The site posed a mixed chemical problem: a binder had to satisfy the backbone hydrogen bonds of an exposed β-strand, cover a small nonpolar patch, and accommodate the arginines around both. The target was the elongation factor G-binding protein C-terminal treble-clef zinc-finger domain-containing protein from Actinomycetes, or possibly one domain of it.

Target sequence: MRALTEPDVRASFVNSDPEELRLIEMPHDFVLIDWDFHDFLAWRDPASSKRGCVVVELEGRLVGIVLRSTDPGRNRTGMCNICHTMQPGNQIALFSARRAGDAGRRGDSVGTYICADLSCHENVRLAHPLAPNEVRVAGQVDIRLDGTRRRMEGFANRVLDGLS

Starting 66-residue minibinder: MYLYRLRSGKVLTEEEMRAYLRIFSPDLEDVEEFIEDVIEIARELGYSPLFIEEGGEMLEVYEEAQ

Here is the predicted structure of the unmutated complex.
Amino acid sequence: MRALTEPDVRASFVNSDPEELRLIEMPHDFVLIDWDFHDFLAWRDPASSKRGCVVVELEGRLVGIVLRSTDPGRNRTGMCNICHTMQPGNQIALFSARRAGDAGRRGDSVGTYICADLSCHENVRLAHPLAPNEVRVAGQVDIRLDGTRRRMEGFANRVLDGLS
Amino acid sequence: MYLYRLRSGKVLTEEEMRAYLRIFSPDLEDVEEFIEDVIEIARELGYSPLFIEEGGEMLEVYEEAQ
Repeated sequence: MRALTEPDVRASFVNSDPEELRLIEMPHDFVLIDWDFHDFLAWRDPASSKRGCVVVELEGRLVGIVLRSTDPGRNRTGMCNICHTMQPGNQIALFSARRAGDAGRRGDSVGTYICADLSCHENVRLAHPLAPNEVRVAGQVDIRLDGTRRRMEGFANRVLDGLS
Repeated sequence: MYLYRLRSGKVLTEEEMRAYLRIFSPDLEDVEEFIEDVIEIARELGYSPLFIEEGGEMLEVYEEAQ
């Protein structure tokens, strides 16, 4: 993806208010991000153990999403519904996002299991086990990265459906 | 008590949801932990409705009115 600035990120959020946005901290390594190896930005908020953030580009628009997870003590092993990896020592958490717009003002939220560290791009590249019916093919990491991008875009679109 | 609505419109109790997930979400290793995670989110956020994606299904989670 194109390199983002902190102002770009802060202006992108669709499901949060100005008070919450002031509390969100950028990733500790924000200035060191390798933008060419990411199709979206995702991180745990350094300021809060239960908050996460995603910034994804949809049709040339940045869509920032604030996430809330279960308590870190409830992280468990399993498959990430975004990147489809399951790794030894890697954990998933249930993340939820308030929908944008009027739906979110009514309390509507959407959620799914995601890598607890929100490091799907790294986890996909480190994954060795195949899913039960999956065959190892050339460019398999690129296929999984494309799937990761599409599923995060899908999640972002479900957050944006609250604008309808 | 929390109820679970499928895309079909069918409403499941927690016990019925457990049976459903054991059959239709085979990649979900621990159905009890899934239910506990969902309830934790629903209670802490105070949201209704809450929509959870699992096993290719969209689950609407809501508390039954007293």

All structures and binding effects here were computed, and none was measured. The binder's third strand paired with target Ser109 and Gly111, while its second helix lay across target Thr70 and Leu94. Each variant was made from the best design so far, called the parent.

The first variant combined F34E and E53Q. Binder Phe34 had rested on target Tyr113, and Glu53 had formed a salt bridge with target Arg158. Following these swaps, predicted binding was severely impaired. No reliable pose emerged, so the loss of aromatic packing and an ion pair remained only a plausible explanation.

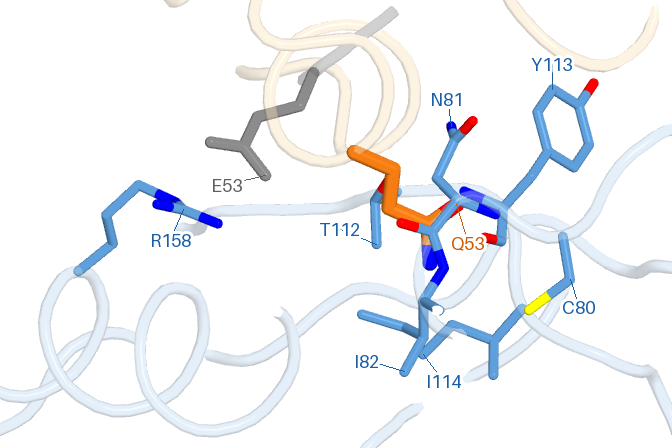
E53Q laid onto the parent's pose near target Asn81, Thr112 and Arg158, with the old side chain gray, the new one orange and target residues blue. Only one of the repeated predictions is pictured each time, with dashes for its possible hydrogen bonds; the discussion ignores those that don't recur across predictions.

Next came E33A, F34M and I52A. Binder Glu33 had touched target Arg76, Phe34 target Tyr113, and Ile52 target Leu94 and Gly111. Relative to the parent, this variant probably bound far worse. It could not be placed with confidence; stripping away packing surface may have hurt, but no single swap could be blamed.

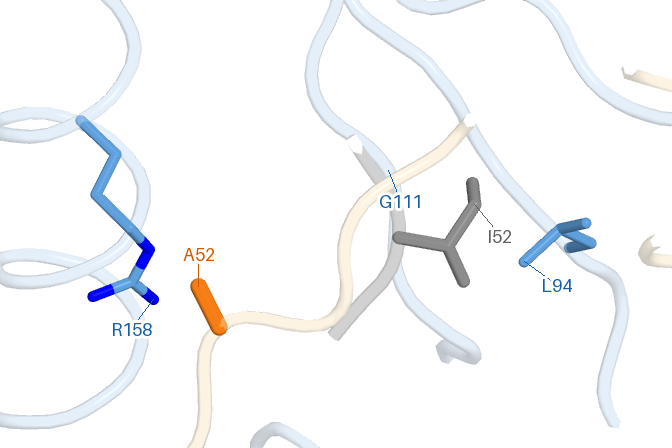
I52A laid onto the parent's pose, with target Leu94, Gly111 and Arg158.

E33D shortened the binder glutamate that leaned on target Arg76. Introducing it gave an improvement in predicted binding, and this variant became the parent. Asp33 kept the contact and added a salt bridge to the same arginine, suggesting that the shorter chain positioned its carboxylate better.

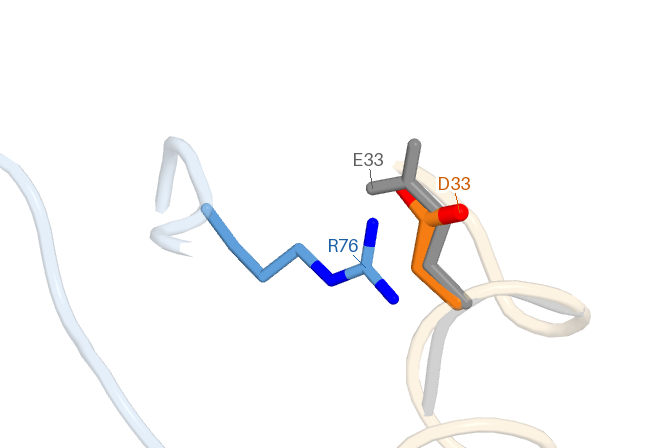
E33D beside target Arg76.

E53Q was then tried alone, at the strand residue that paired its charge with target Arg158. The swap was predicted to leave a poorer binder. Gln53 kept its backbone hydrogen bonds but offered the arginine only a neutral hydrogen bond, and binder Leu28 lost target Tyr113. Since glutamine nearly matches glutamate in size, charge was the likely difference.

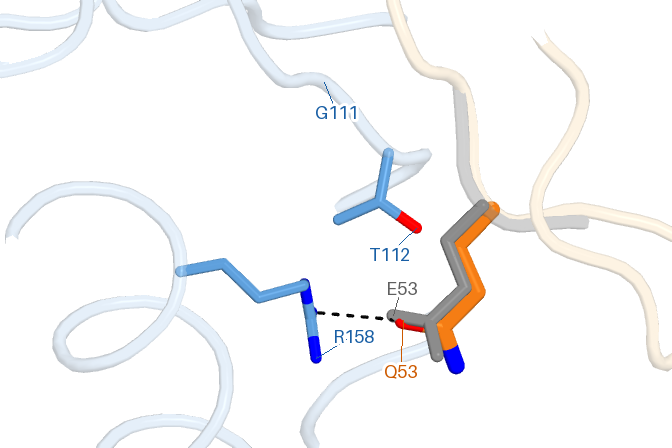
E53Q with target Gly111, Thr112 and Arg158.

E40D shortened a binder helix residue that had salt bridges to target Lys50 and Arg74, touched Thr70 and hydrogen-bonded to the Asp71 backbone. The change seemed to hurt modelled binding. Asp40 retained only the Arg74 bridge, apparently lacking the reach for the other partners.

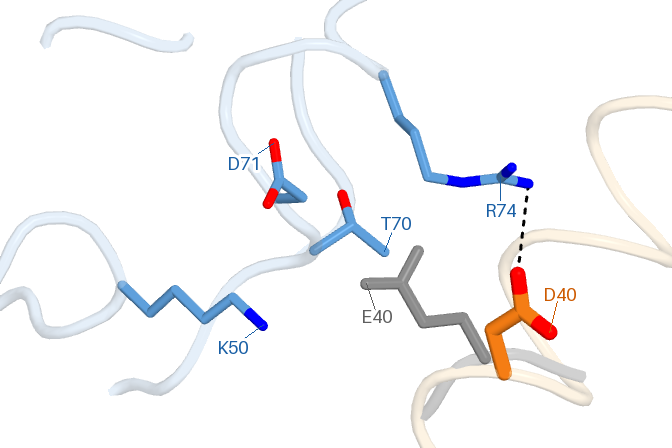
E40D among target Lys50, Thr70, Asp71 and Arg74.

E44Q and L50V came together. Binder Glu44 had formed an ion pair with target Lys50, and binder Leu50 had lain against target Ser109. Following the swaps, the complex showed greatly impaired computed binding. Gln44 hydrogen-bonded to the target Ser69 backbone, Val50 only grazed target Ser96 and Ser109, and binder loop residues 27 to 29 lost contacts. Either the missing bridge or the thinner packing could have contributed.

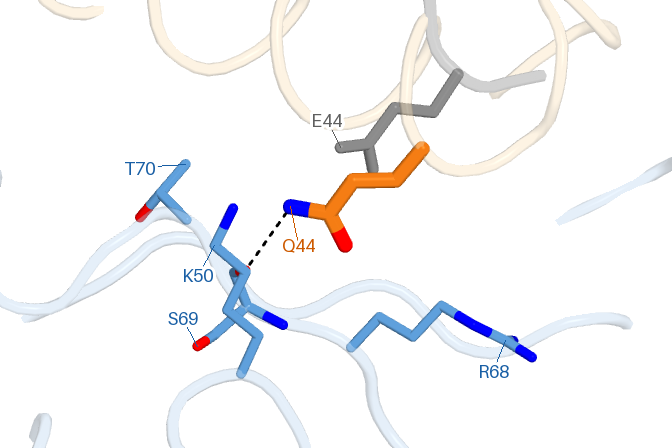
E44Q with target Lys50, Arg68, Ser69 and Thr70.

I52M replaced the binder strand residue seated on target Leu94 and Gly111. Relative to the parent, it was expected to bind far worse. Met52 touched the same residues, although binder residues 27 to 29 again lost contacts. The local contacts did not explain so large a drop; perhaps the stiffer, β-branched isoleucine supported the strand better.

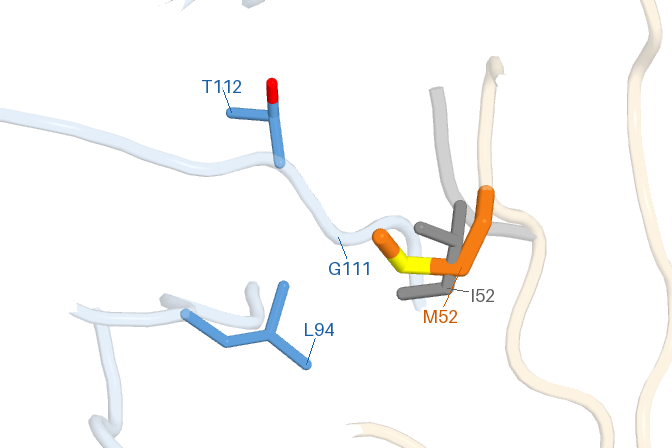
I52M against target Leu94, Gly111 and Thr112.

Another variant carried D37Q, P49Y and E53Q. Binder Asp37 had bridged target Arg74 and Arg76, hydrogen-bonded to Tyr113 and touched Thr70 and Leu94. Binder Pro49 had met target Asp108 and Ser109, and Glu53 had engaged target Arg158. Introducing all three brought a steep decline in predicted binding, with no trustworthy pose. Neutralizing two acids that faced arginines was a likely cause, though only E53Q had been tested alone.

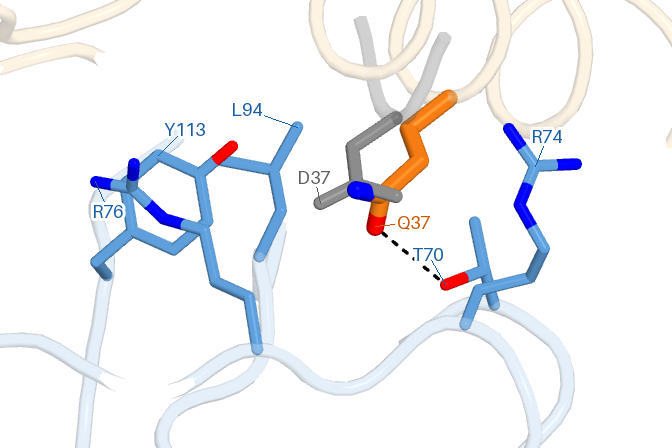
D37Q with target Thr70, Arg74, Arg76, Leu94 and Tyr113.

E40R reversed the charge of the binder glutamate between target Lys50 and Arg74. It was predicted to leave a much poorer binder. Arg40 lay against target Arg74, so two salt bridges gave way to probable repulsion, and its contacts with target Thr70 and Asp71 were gone. New packing by binder Leu45 and Tyr47 evidently did not compensate.

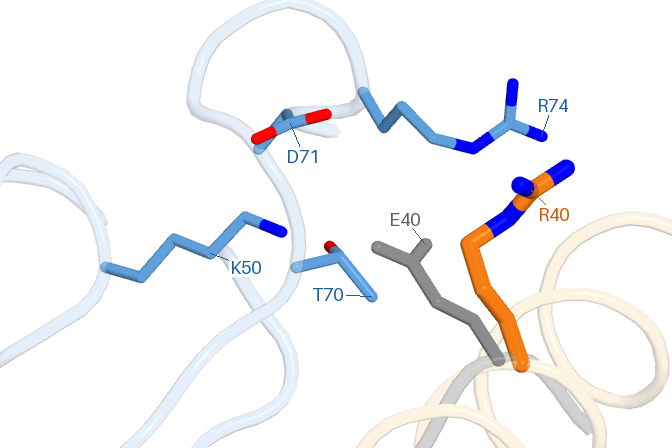
E40R among target Lys50, Thr70, Asp71 and Arg74.

E53N put a short amide in place of the binder acid facing target Arg158. The change seemed to hurt in the model. Asn53 kept only its backbone pairing with target Gly111, and binder Glu40 lost its bridge to target Lys50. As with glutamine, the missing charge probably mattered.

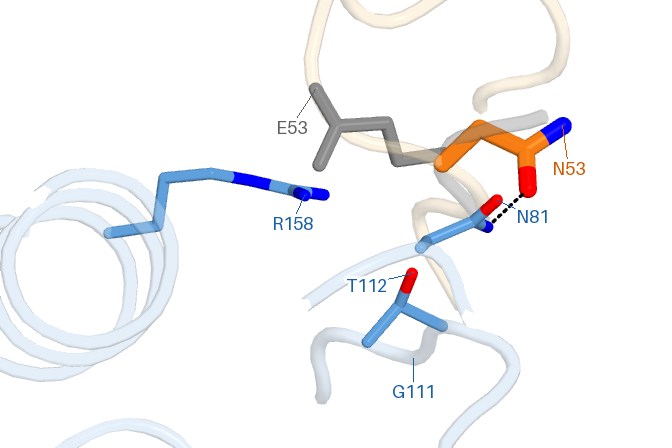
E53N with target Asn81, Gly111, Thr112 and Arg158.

E40Y was paired with P49K. Binder Glu40 had reached target Lys50, Thr70, Asp71 and Arg74, while Pro49 had touched target Asp108 and paired with Ser109. Following the swaps, predicted binding improved, and both were carried forward. Tyr40 lay on target Thr70 and Arg74 and hydrogen-bonded to Asp71, suggesting that a long neutral side chain could stand in for the acid. Lys49, which has the backbone NH that proline lacks, added a backbone hydrogen bond to target Gly107. Either swap might have supplied the gain.

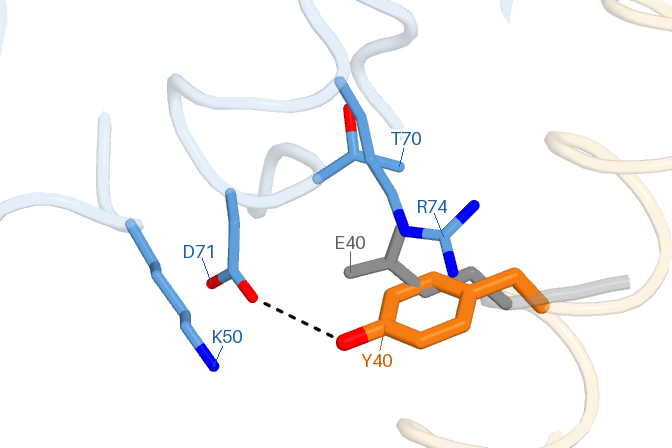
E40Y among target Lys50, Thr70, Asp71 and Arg74.

I41D and F51W followed. Binder Ile41 had covered target Ser69, Thr70 and Leu94, and Phe51 had rested on target Arg99 and Val110. Relative to the parent, the modelled variant probably bound far worse. The binder shifted: Asp41 paired with target Arg98, Asp33 left target Arg76 for Lys50, and Trp51 kept only backbone bonds. A charge on the nonpolar patch may have driven the move, though the bulkier ring could also have contributed.

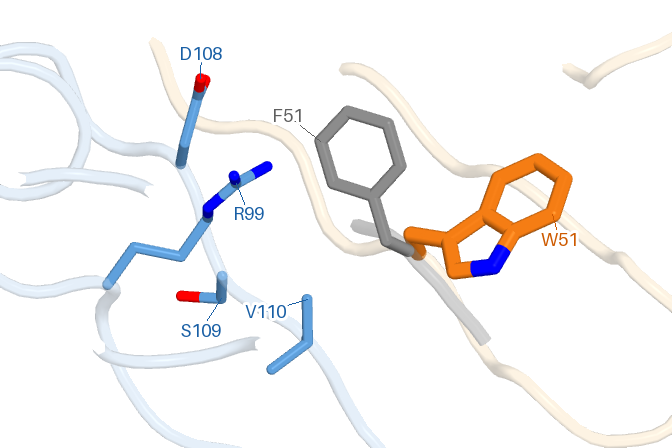
F51W with target Arg99, Asp108, Ser109 and Val110.

A42Y, E44R and F51E were made together. In this parent, neither Ala42 nor Glu44 touched the target consistently, while Phe51 lay on target Arg99 and Val110. Introducing the swaps improved computed binding, and the variant became the parent. Glu51 kept the strand pairing and formed salt bridges with target Arg99 and Arg158. Arg44 hydrogen-bonded to the target Ser69 backbone despite the nearby positive charge of Lys50, and Tyr42 found no lasting partner. Binder Asp37 and Lys49 also gained bridges to target Arg74 and Asp108, respectively. Charge matching at position 51 was a plausible reason, but it was not isolated.

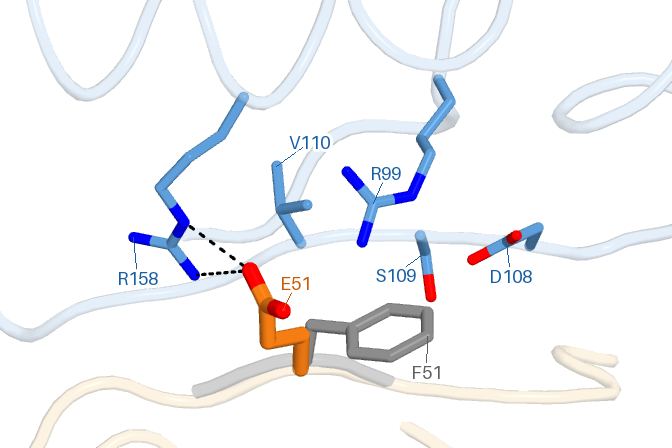
F51E with target Arg99, Val110 and Arg158.

E51F and I52F replaced the binder acid between target Arg99 and Arg158 and the isoleucine on target Leu94 and Gly111. Together they were predicted to leave a much poorer binder. Phe51 touched Arg99 but made neither salt bridge, while Phe52 kept the isoleucine's partners. The lost bridges probably cost something, and the ring at 52 may have fitted poorly.

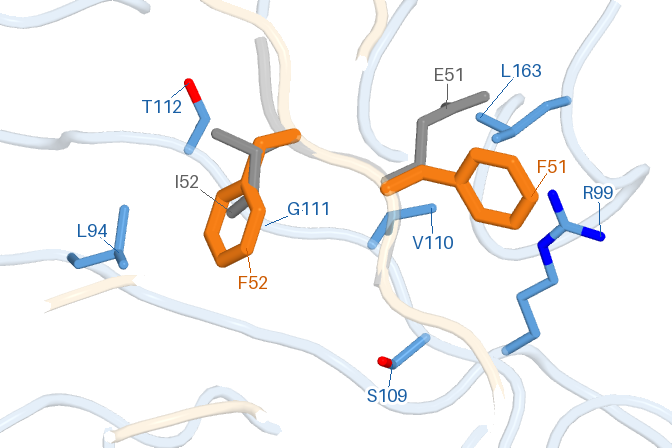
E51F and I52F with target Leu94, Arg99, Val110 and Gly111.

D37E and E53Y altered two binder acids: Asp37 had held target Arg74, Arg76 and Tyr113, and Glu53 had bridged target Arg158. The changes seemed to hurt predicted binding badly. With no dependable pose, the cause was uncertain, though losing the charge at 53 had been unfavorable before and the longer acid at 37 might have overshot its partners.

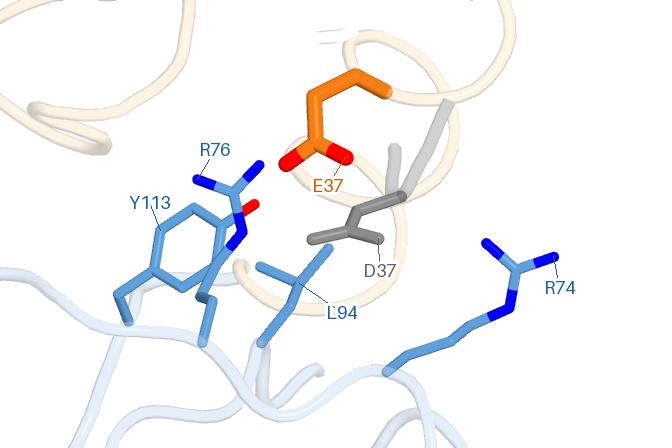
D37E laid onto the parent's pose, with target Arg74, Arg76, Leu94 and Tyr113.

L28Y enlarged a binder loop residue that had only brushed target Arg76. Following the swap, predicted binding was essentially unchanged, and the parent was kept. Tyr28 made no persistent contact, which probably explained the indifference, although binder Glu53 and Glu54 gained hydrogen bonds elsewhere.

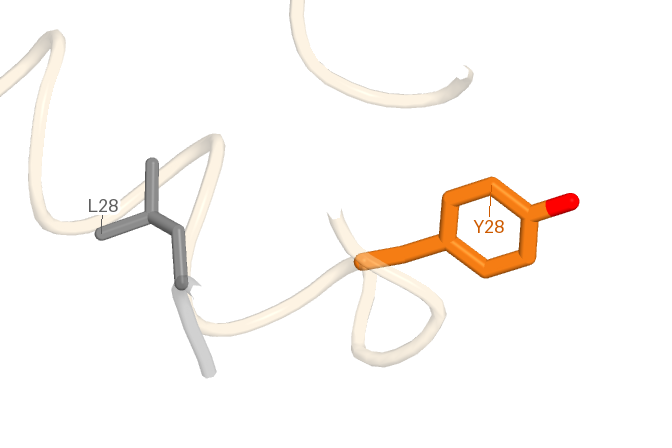
L28Y with the parent laid onto the new pose and no target residue near enough to draw.

The best design carried E33D, E40Y, A42Y, E44R, P49K and F51E. It was predicted to bind far better than the start, through a confidently modelled interface.

Final sequence: MYLYRLRSGKVLTEEEMRAYLRIFSPDLEDVEDFIEDVIYIYRRLGYSKLEIEEGGEMLEVYEEAQ

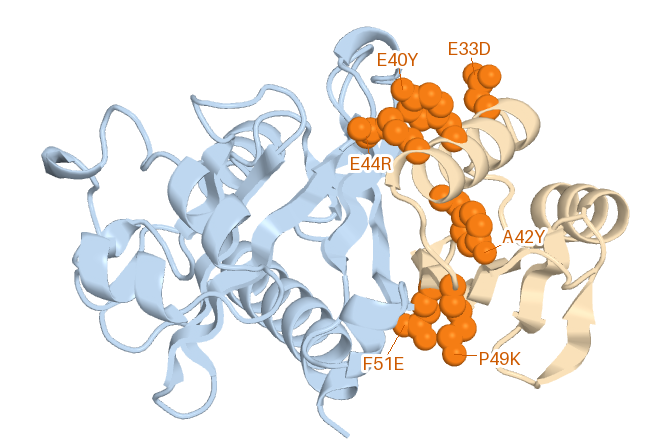
The final complex, with the target pale blue, the binder pale orange and side chains that differ from the start as orange spheres.

Overall, the predictions favored a binder strand, residues 49 to 53, paired with target Gly107, Ser109 and Gly111. Its best form had a free backbone NH at 49, glutamates at 51 and 53 facing target Arg99 and Arg158, and isoleucine at 52 over target Leu94. On the helix they favored short acids at 33 and 37 for target Arg76 and Arg74, Phe34 on target Tyr113, nonpolar Ile41 on target Leu94, and a residue at 40, such as tyrosine, long enough to reach target Asp71. Single swaps argued against a neutral amide at 53, aspartate or arginine at 40, and methionine at 52. The preferences at 34, 37, 41, 49 and 51, including avoiding a charge at 41, were less certain because they rested on combined swaps.